The starting design is a 63-residue minibinder that lays its second and third helices, and the loop between them, against a response regulator receiver protein from Hyphomicrobiales.

Target: MIAQASHTFAIVDDDKRVLEGLRELLESVGYVAKTYRSPSAFLNSGELNTCDCVITDIKMEAMDGFELEQAVRGQEPGKPMILMTGRTDIEDRGYVGADDHRVFMRKPLNSQALLQAITRLLAFPR

Starting binder: SVDDIDVDALSDEELDAEIDRLRAILAKNPRGKAIANFAVVFAYTPEEKRVALRELIEAVKAQ

Co-folded model of the target and the binder:
Amino acid sequence: MIAQASHTFAIVDDDKRVLEGLRELLESVGYVAKTYRSPSAFLNSGELNTCDCVITDIKMEAMDGFELEQAVRGQEPGKPMILMTGRTDIEDRGYVGADDHRVFMRKPLNSQALLQAITRLLAFPR
Amino acid sequence: SVDDIDVDALSDEELDAEIDRLRAILAKNPRGKAIANFAVVFAYTPEEKRVALRELIEAVKAQ
């Protein structure tokens, strides 16, 4: 057996269908996934200090994913993040480009594309 | 019998039916079930459902 530590993901989205879908997908390939219905629930949990990657939706009711990205960057600037965008989210904010620790993925997400992005993102040195 | 599906030619009702059929095929194992459930999470419009159906077709082919 190849002994590789299981990576842990924090998934932040106010839609429980998205949370469950992502959790089931990540668990199916051997990852650990913890889900949060809001950015505040995630930030209050302490999981930012222990997770290997954060996956968040940009459009959320209370704090949007850009605000969450800023909070994560302020606490752990090298923490890998995947930001799920709608058709116009990036254009609305003028946010372009990503650094080596950020990936933007347009919805609807393809499972193979997501898993490949995760592999690449986790391989990048912090 | 997924090689014959012309995704773009399906009516909305046929699209929903094919999605349901392929999800049932994939649900026979845990990895296929996870892929099938994920494929439809974002599929609200007919165009999003065509994207989902294409993913489901590829997943069935890979089994």

Binder residues 31 to 44 follow the target helix running from Arg17 to Val29, while binder Val51 and Glu55 meet the target's Pro108 to Ser111 stretch. Binder Phe38 and Phe42 touch both regions. All structures and binding effects here are computed rather than measured, and may be mistaken. Each variant alters the parent sequence, meaning the best binder so far.

Problem: Phe42 touches target Val18, Lys107, Pro108 and Leu109, and Glu55 hydrogen-bonds to target Ser111. If phenylalanine 42 to arginine and glutamate 55 to threonine were the only changes, would binding stay the same?

Solution: No, predicted binding falls sharply, and no reliable pose emerges. A charge may suit the largely greasy site at 42 poorly, though either substitution could be responsible.

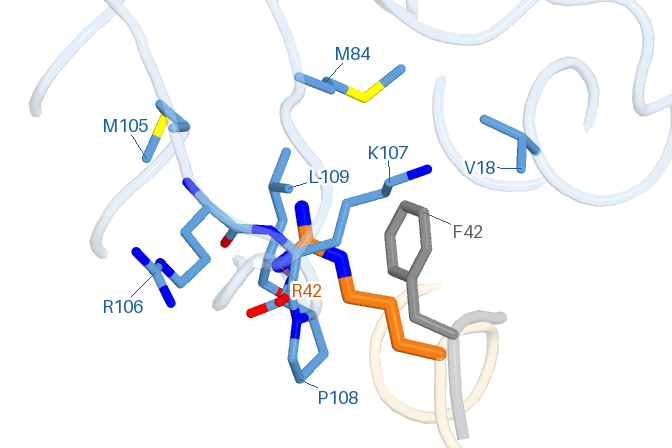
Phenylalanine 42 (gray) to arginine (orange), overlaid on the parent pose near target Val18, Lys107 and Pro108 (blue). These views use one predicted model apiece and draw its polar contacts as dashes; the text counts only contacts that most of the models share.

Problem: Ala34 rests against target Glu24, and Glu55 against Asn110 and Ser111. Would you expect alanine 34 to tyrosine with glutamate 55 to glutamine to loosen the hold?

Solution: Yes, the modelled hold loosens greatly. Tyr34 reaches target Ser28, but Gln55 loses the Ser111 hydrogen bonds and binder Asn37 loses its bond to Glu24. Those losses may outweigh the added contact.

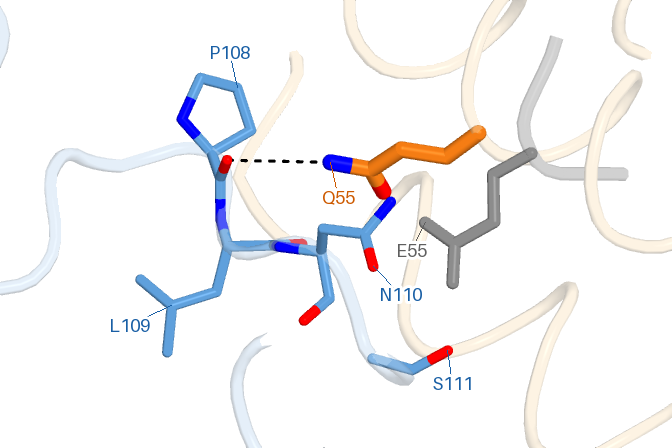
Glutamate 55 to glutamine, beside target Asn110 and Ser111.

Problem: Phe42 spans target Val18 and the Lys107 to Leu109 loop. Is the phenylalanine 42 to leucine variant a stronger or weaker binder?

Solution: Much weaker, by prediction. Leu42 touches target Arg17 and Val18 but leaves the loop, suggesting that bridging this gap takes a ring.

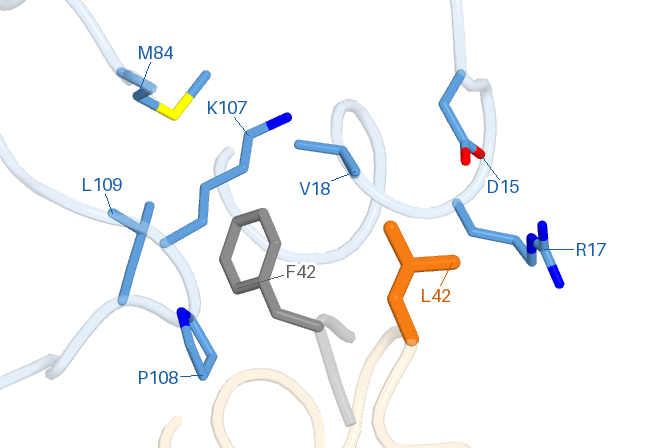
Phenylalanine 42 to leucine, among target Arg17, Val18 and Pro108.

Problem: Phe42 meets that loop, and Glu55 bonds to target Ser111 just beyond it. Does phenylalanine 42 to tyrosine with glutamate 55 to phenylalanine sacrifice binding strength?

Solution: No, predicted strength improves, and both substitutions enter the parent sequence. Tyr42 retains target Val18, Lys107 and Pro108, Phe55 covers Pro108, Leu109 and Asn110, and binder Glu58 gains a hydrogen bond to Asn110. Broader packing plausibly repays the lost Ser111 bonds.

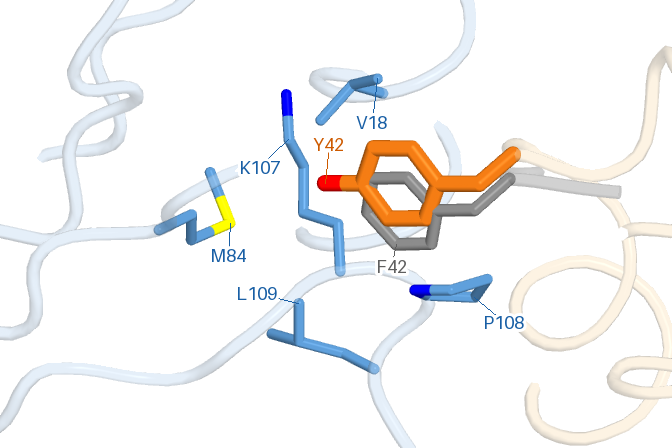
Phenylalanine 42 to tyrosine, among target Val18, Lys107 and Pro108.

Problem: Phe55 now lies along target Pro108 to Asn110. Is the effect of phenylalanine 55 to glutamate on affinity positive, negative or null?

Solution: Strongly negative, as computed. The Ser111 bonds return, but the ring's packing and the Glu58 bond disappear. Since Tyr42 stays, this reversal isolates position 55, where covering the loop appears worth more than bonding to Ser111.

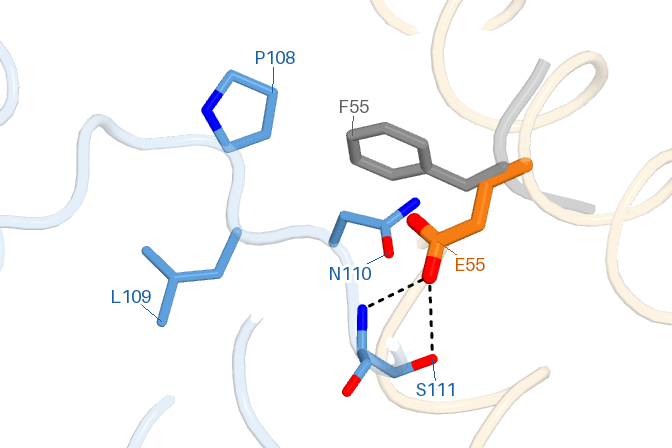
Phenylalanine 55 to glutamate, along target Pro108 to Ser111.

Problem: Val41 leans on target Arg17. If valine 41 to serine were the only difference, would binding stay the same?

Solution: No, it is predicted to decrease. Ser41 makes a backbone hydrogen bond to Arg17, while binder Tyr44 loses its bond there. Small, polar serine probably cannot replace valine's nonpolar contact.

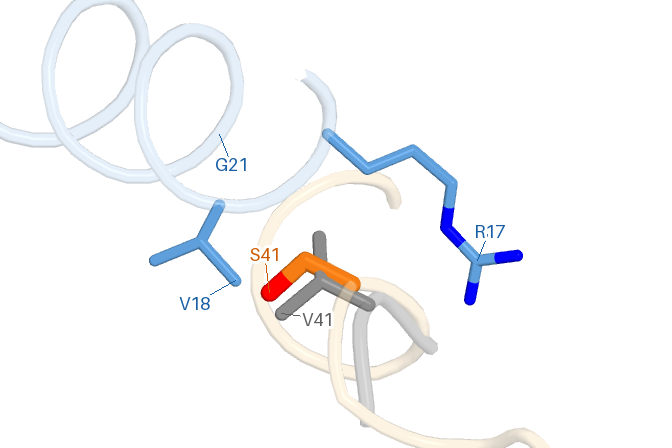
Valine 41 to serine, near target Arg17, Val18 and Gly21.

Problem: Val41 contacts target Arg17, and Phe55 the Pro108 loop. Should valine 41 to glycine with phenylalanine 55 to glutamate loosen the hold?

Solution: Yes, the predicted hold is far looser, with no dependable pose. Glu55 is already costly alone, and glycine may also destabilize the binder's helix.

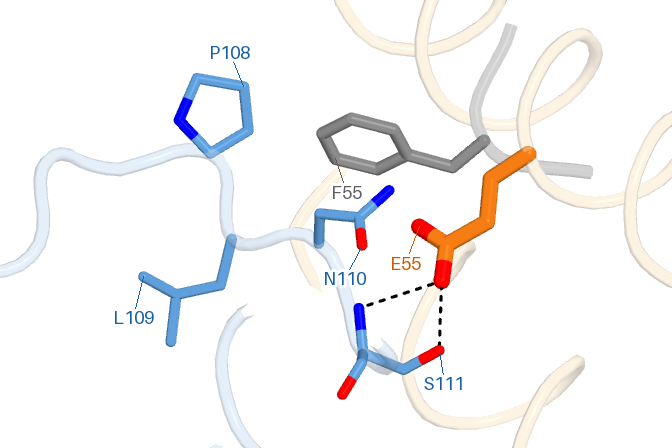
Phenylalanine 55 to glutamate in the Gly41 variant, near target Pro108 and Asn110.

Problem: Arg31 lies against target Ser28 and Val29, and Phe55 against the loop. Does arginine 31 to glutamate with phenylalanine 55 to glutamate make a stronger or weaker binder?

Solution: Far weaker, in the model. Glu31 only grazes those residues, and Glu55 again trades packing for Ser111 bonds. That trade could explain the drop by itself, leaving Glu31's share unclear.

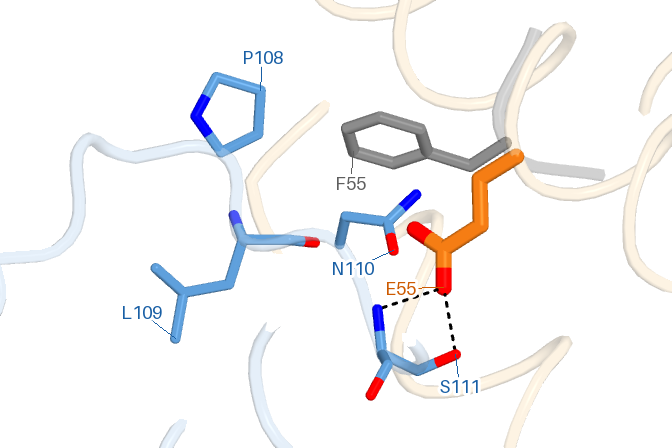
Phenylalanine 55 to glutamate in the Glu31 variant, near target Asn110 and Ser111.

Problem: Arg31 contacts target Ser28 and Val29, while Ile35 skims Leu25 and Ser111. Does arginine 31 to asparagine with isoleucine 35 to valine cost binding strength?

Solution: Yes, predicted strength drops. Asn31 scarcely reaches Ser28, and Val35 stays as peripheral as isoleucine. Lost reach at 31 is a plausible cause, though it is not tested alone.

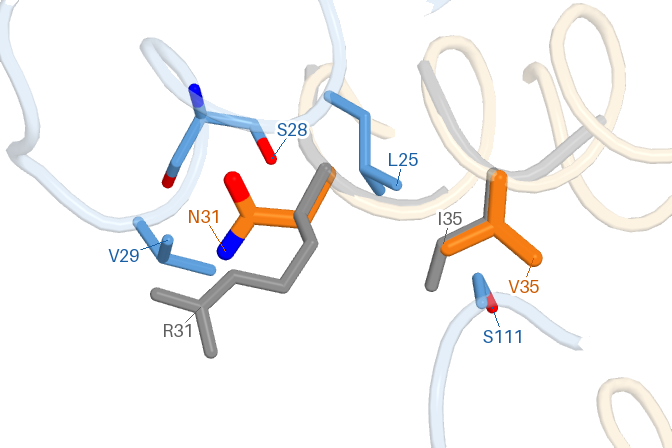
Arginine 31 to asparagine and isoleucine 35 to valine, facing target Leu25, Ser28, Val29 and Ser111.

Problem: Val41 touches target Arg17, and Glu58 bonds to Asn110. How does valine 41 to glutamate with glutamate 58 to leucine affect affinity?

Solution: The computed effect is strongly negative, and the binder adopts a different pose. Glu41 forms salt bridges with target Arg17 and Lys107 but approaches negatively charged Asp15, while Leu58 gives up the Asn110 bond. Repulsion and the lost bond may both contribute.

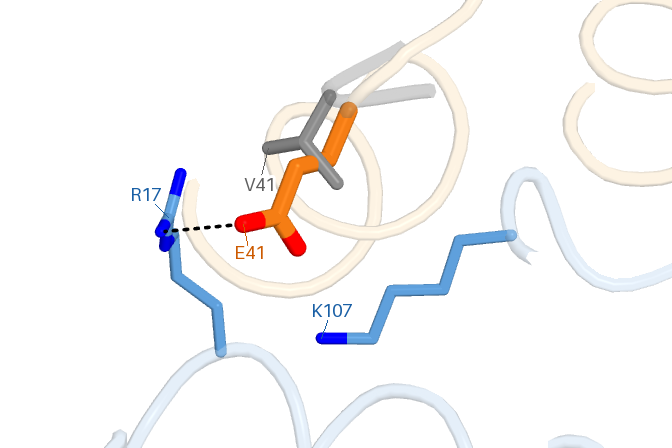
Valine 41 to glutamate near target Arg17 and Lys107, with the parent overlaid on the new pose.

Problem: Phe38 nestles among target Gly21, Leu22, Leu25, Leu109, Ser111 and Leu114, and Tyr44 bonds to Arg17. Would binding be unchanged by phenylalanine 38 to glutamine with tyrosine 44 to aspartate?

Solution: No, expected binding falls steeply, and the pose becomes uncertain. Putting a polar amide in a leucine-lined pocket is a likely penalty, although Asp44 may share the blame.

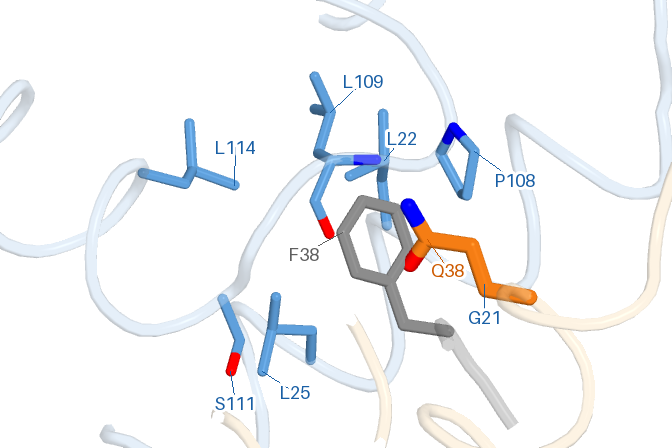
Phenylalanine 38 to glutamine, near target Leu22, Leu25 and Leu109.

Problem: Val51 touches target Pro108, and Glu58 bonds to Asn110. Would you expect valine 51 to leucine with glutamate 58 to aspartate to loosen the hold?

Solution: Yes, it loosens in the prediction. Leu51 keeps the proline contact, but Asp58 only brushes target Asn110 and Gln112. Aspartate, one carbon shorter, may be unable to reach its hydrogen-bond partner.

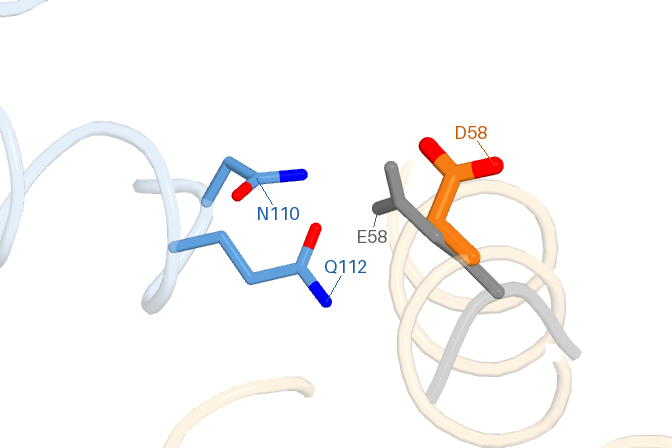
Glutamate 58 to aspartate, beside target Asn110 and Gln112.

Problem: Phe38 occupies the pocket beside target Leu22 and Leu25. Is the phenylalanine 38 to tyrosine variant stronger or weaker?

Solution: It is predicted to be much weaker. Tyr38 hydrogen-bonds to the backbone of target Leu109 but leaves Leu25, Ser111 and Leu114 as the pose shifts. The pocket apparently cannot accept the hydroxyl without displacing the binder.

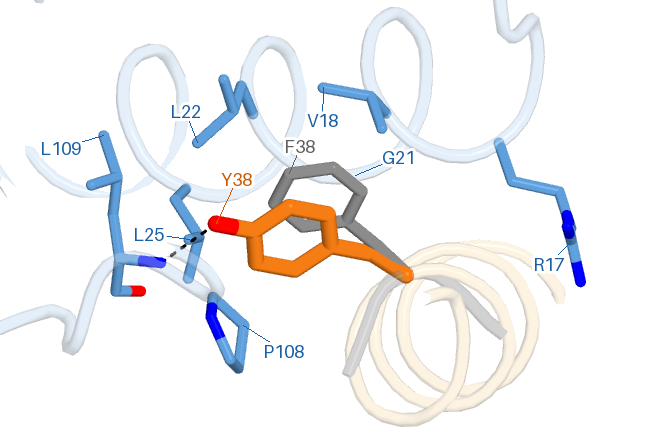
Phenylalanine 38 to tyrosine near target Leu22 and Leu109, with the parent overlaid on the new pose.

Problem: Tyr44 lies against target Arg17 and hydrogen-bonds to it. Does tyrosine 44 to lysine sacrifice binding strength?

Solution: No, predicted strength is roughly preserved, and the parent sequence stays. Lys44 loses the bond and puts a positive charge near Arg17, so the contacts do not explain this tolerance.

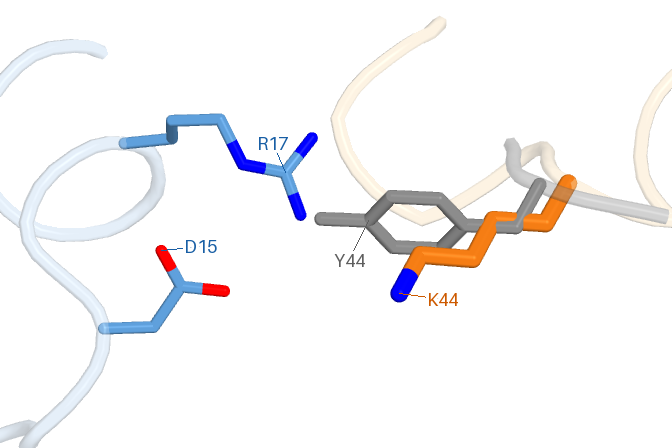
Tyrosine 44 to lysine, near target Asp15 and Arg17.

Problem: Ala34 sits against target Glu24. Is the effect of alanine 34 to arginine positive, negative or null?

Solution: Strongly negative for modelled affinity. Arg34 forms a salt bridge with Glu24, but the pose shifts, Asn37 loses its bond, and Phe38 leaves target Leu25 and Ser111. The long side chain seems to push the helices out of alignment.

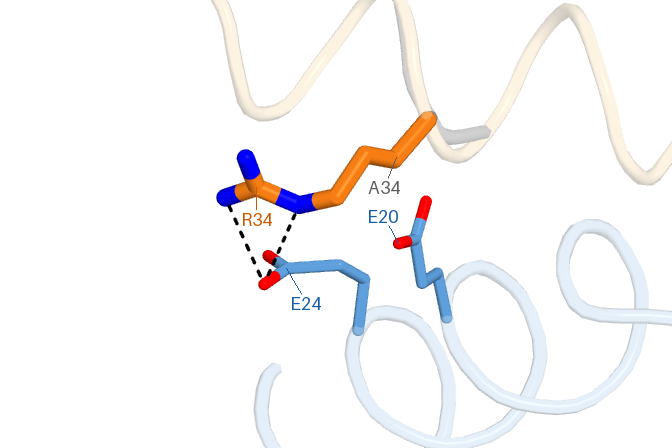
Alanine 34 to arginine near target Glu20 and Glu24, with the parent overlaid on the new pose.

Problem: Ala34 offers target Glu24 just a methyl group. With alanine 34 to phenylalanine as the only difference, would binding stay the same?

Solution: No, computed binding plunges, and no trustworthy pose is found. There is probably too little room between the helices for a ring.

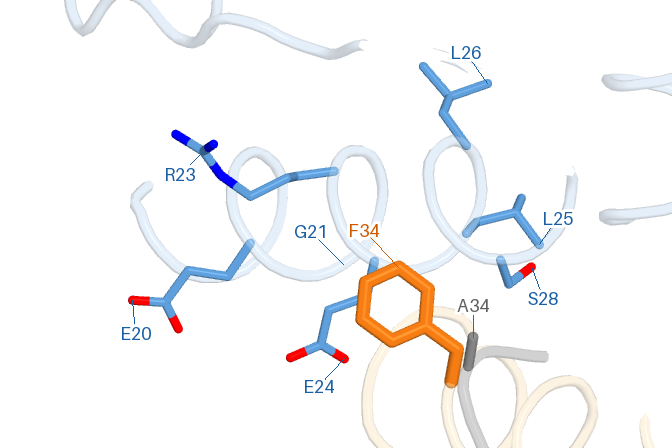
Alanine 34 to phenylalanine, overlaid on the parent pose near target Glu24, Leu25 and Ser28.

Problem: Tyr42 contacts target Val18, Lys107 and Pro108. Would tyrosine 42 to leucine loosen the hold?

Solution: Yes, the predicted hold weakens greatly, leaving no convincing pose. Leucine has now fallen short of both phenylalanine and tyrosine, which points to an aromatic preference here.

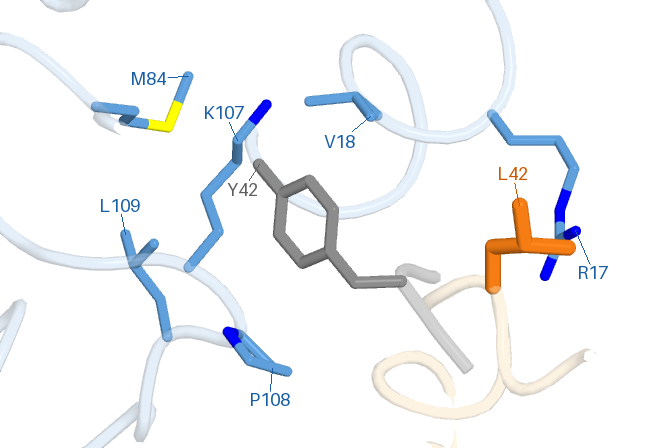
Tyrosine 42 to leucine, overlaid on the parent pose near target Val18, Lys107 and Pro108.

Problem: Ala34 touches the target's acidic Glu24. Does alanine 34 to lysine give a stronger or weaker binder?

Solution: Far weaker, as modelled. Lys34 contacts target Glu20 and forms a salt bridge with Glu24, but in a different pose. Every larger residue tried here fares badly, so size appears to outweigh charge pairing.

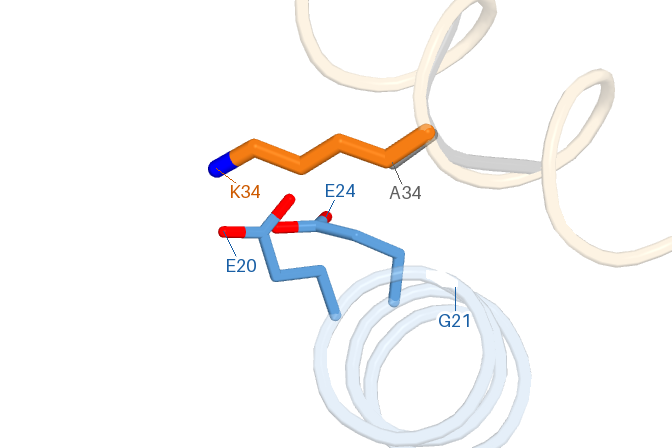
Alanine 34 to lysine near target Glu20 and Glu24, with the parent overlaid on the new pose.

Problem: Phe38 reaches from target Gly21, Leu22 and Leu25 across to Leu109, Ser111 and Leu114. Does phenylalanine 38 to leucine sacrifice binding strength?

Solution: No, predicted strength improves, and the substitution is kept. Leu38 contacts only Gly21, Leu22 and Leu25, and binder Asn37 and Tyr44 lose their hydrogen bonds. However, Arg31 now bonds to target Ser28, Ala34 reaches Leu25, and Ile35 meets Ser111. A smaller hydrophobic residue may let the helix settle more snugly.

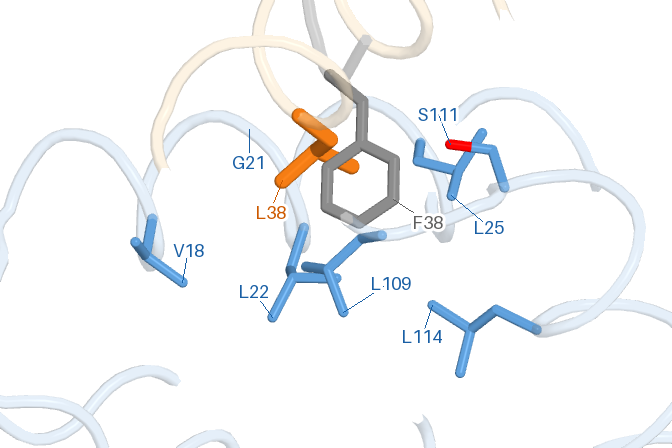
Phenylalanine 38 to leucine, among target Gly21, Leu22 and Leu25.

The best design combines Leu38, Tyr42 and Phe55, and is predicted to bind far better than the start.

Final binder: SVDDIDVDALSDEELDAEIDRLRAILAKNPRGKAIANLAVVYAYTPEEKRVALRFLIEAVKAQ

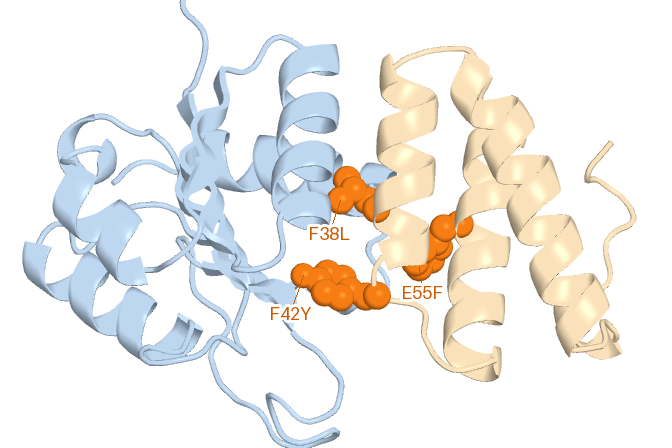
The final complex, with the target pale blue, the binder pale orange and the substituted side chains as orange spheres.

The predictions favor a closely fitted, largely hydrophobic interface. Binder position 38 does best with leucine against target Leu22 and Leu25. Position 42 wants an aromatic ring between target Val18 and the Lys107 loop, and in the final model its tyrosine also hydrogen-bonds to target Asp13. Position 55 favors phenylalanine over target Pro108 to Asn110.

Around that core, the predictions favor a small Ala34, a nonpolar Val41 and, less certainly, the long polar side chains of Arg31 and Glu58, while position 44 tolerates lysine. They argue against bulk at 34, polar groups at 38, and removing the rings at 42 or 55. They also discourage any new salt bridge or hydrogen bond that comes at the price of moving the binder out of its seat.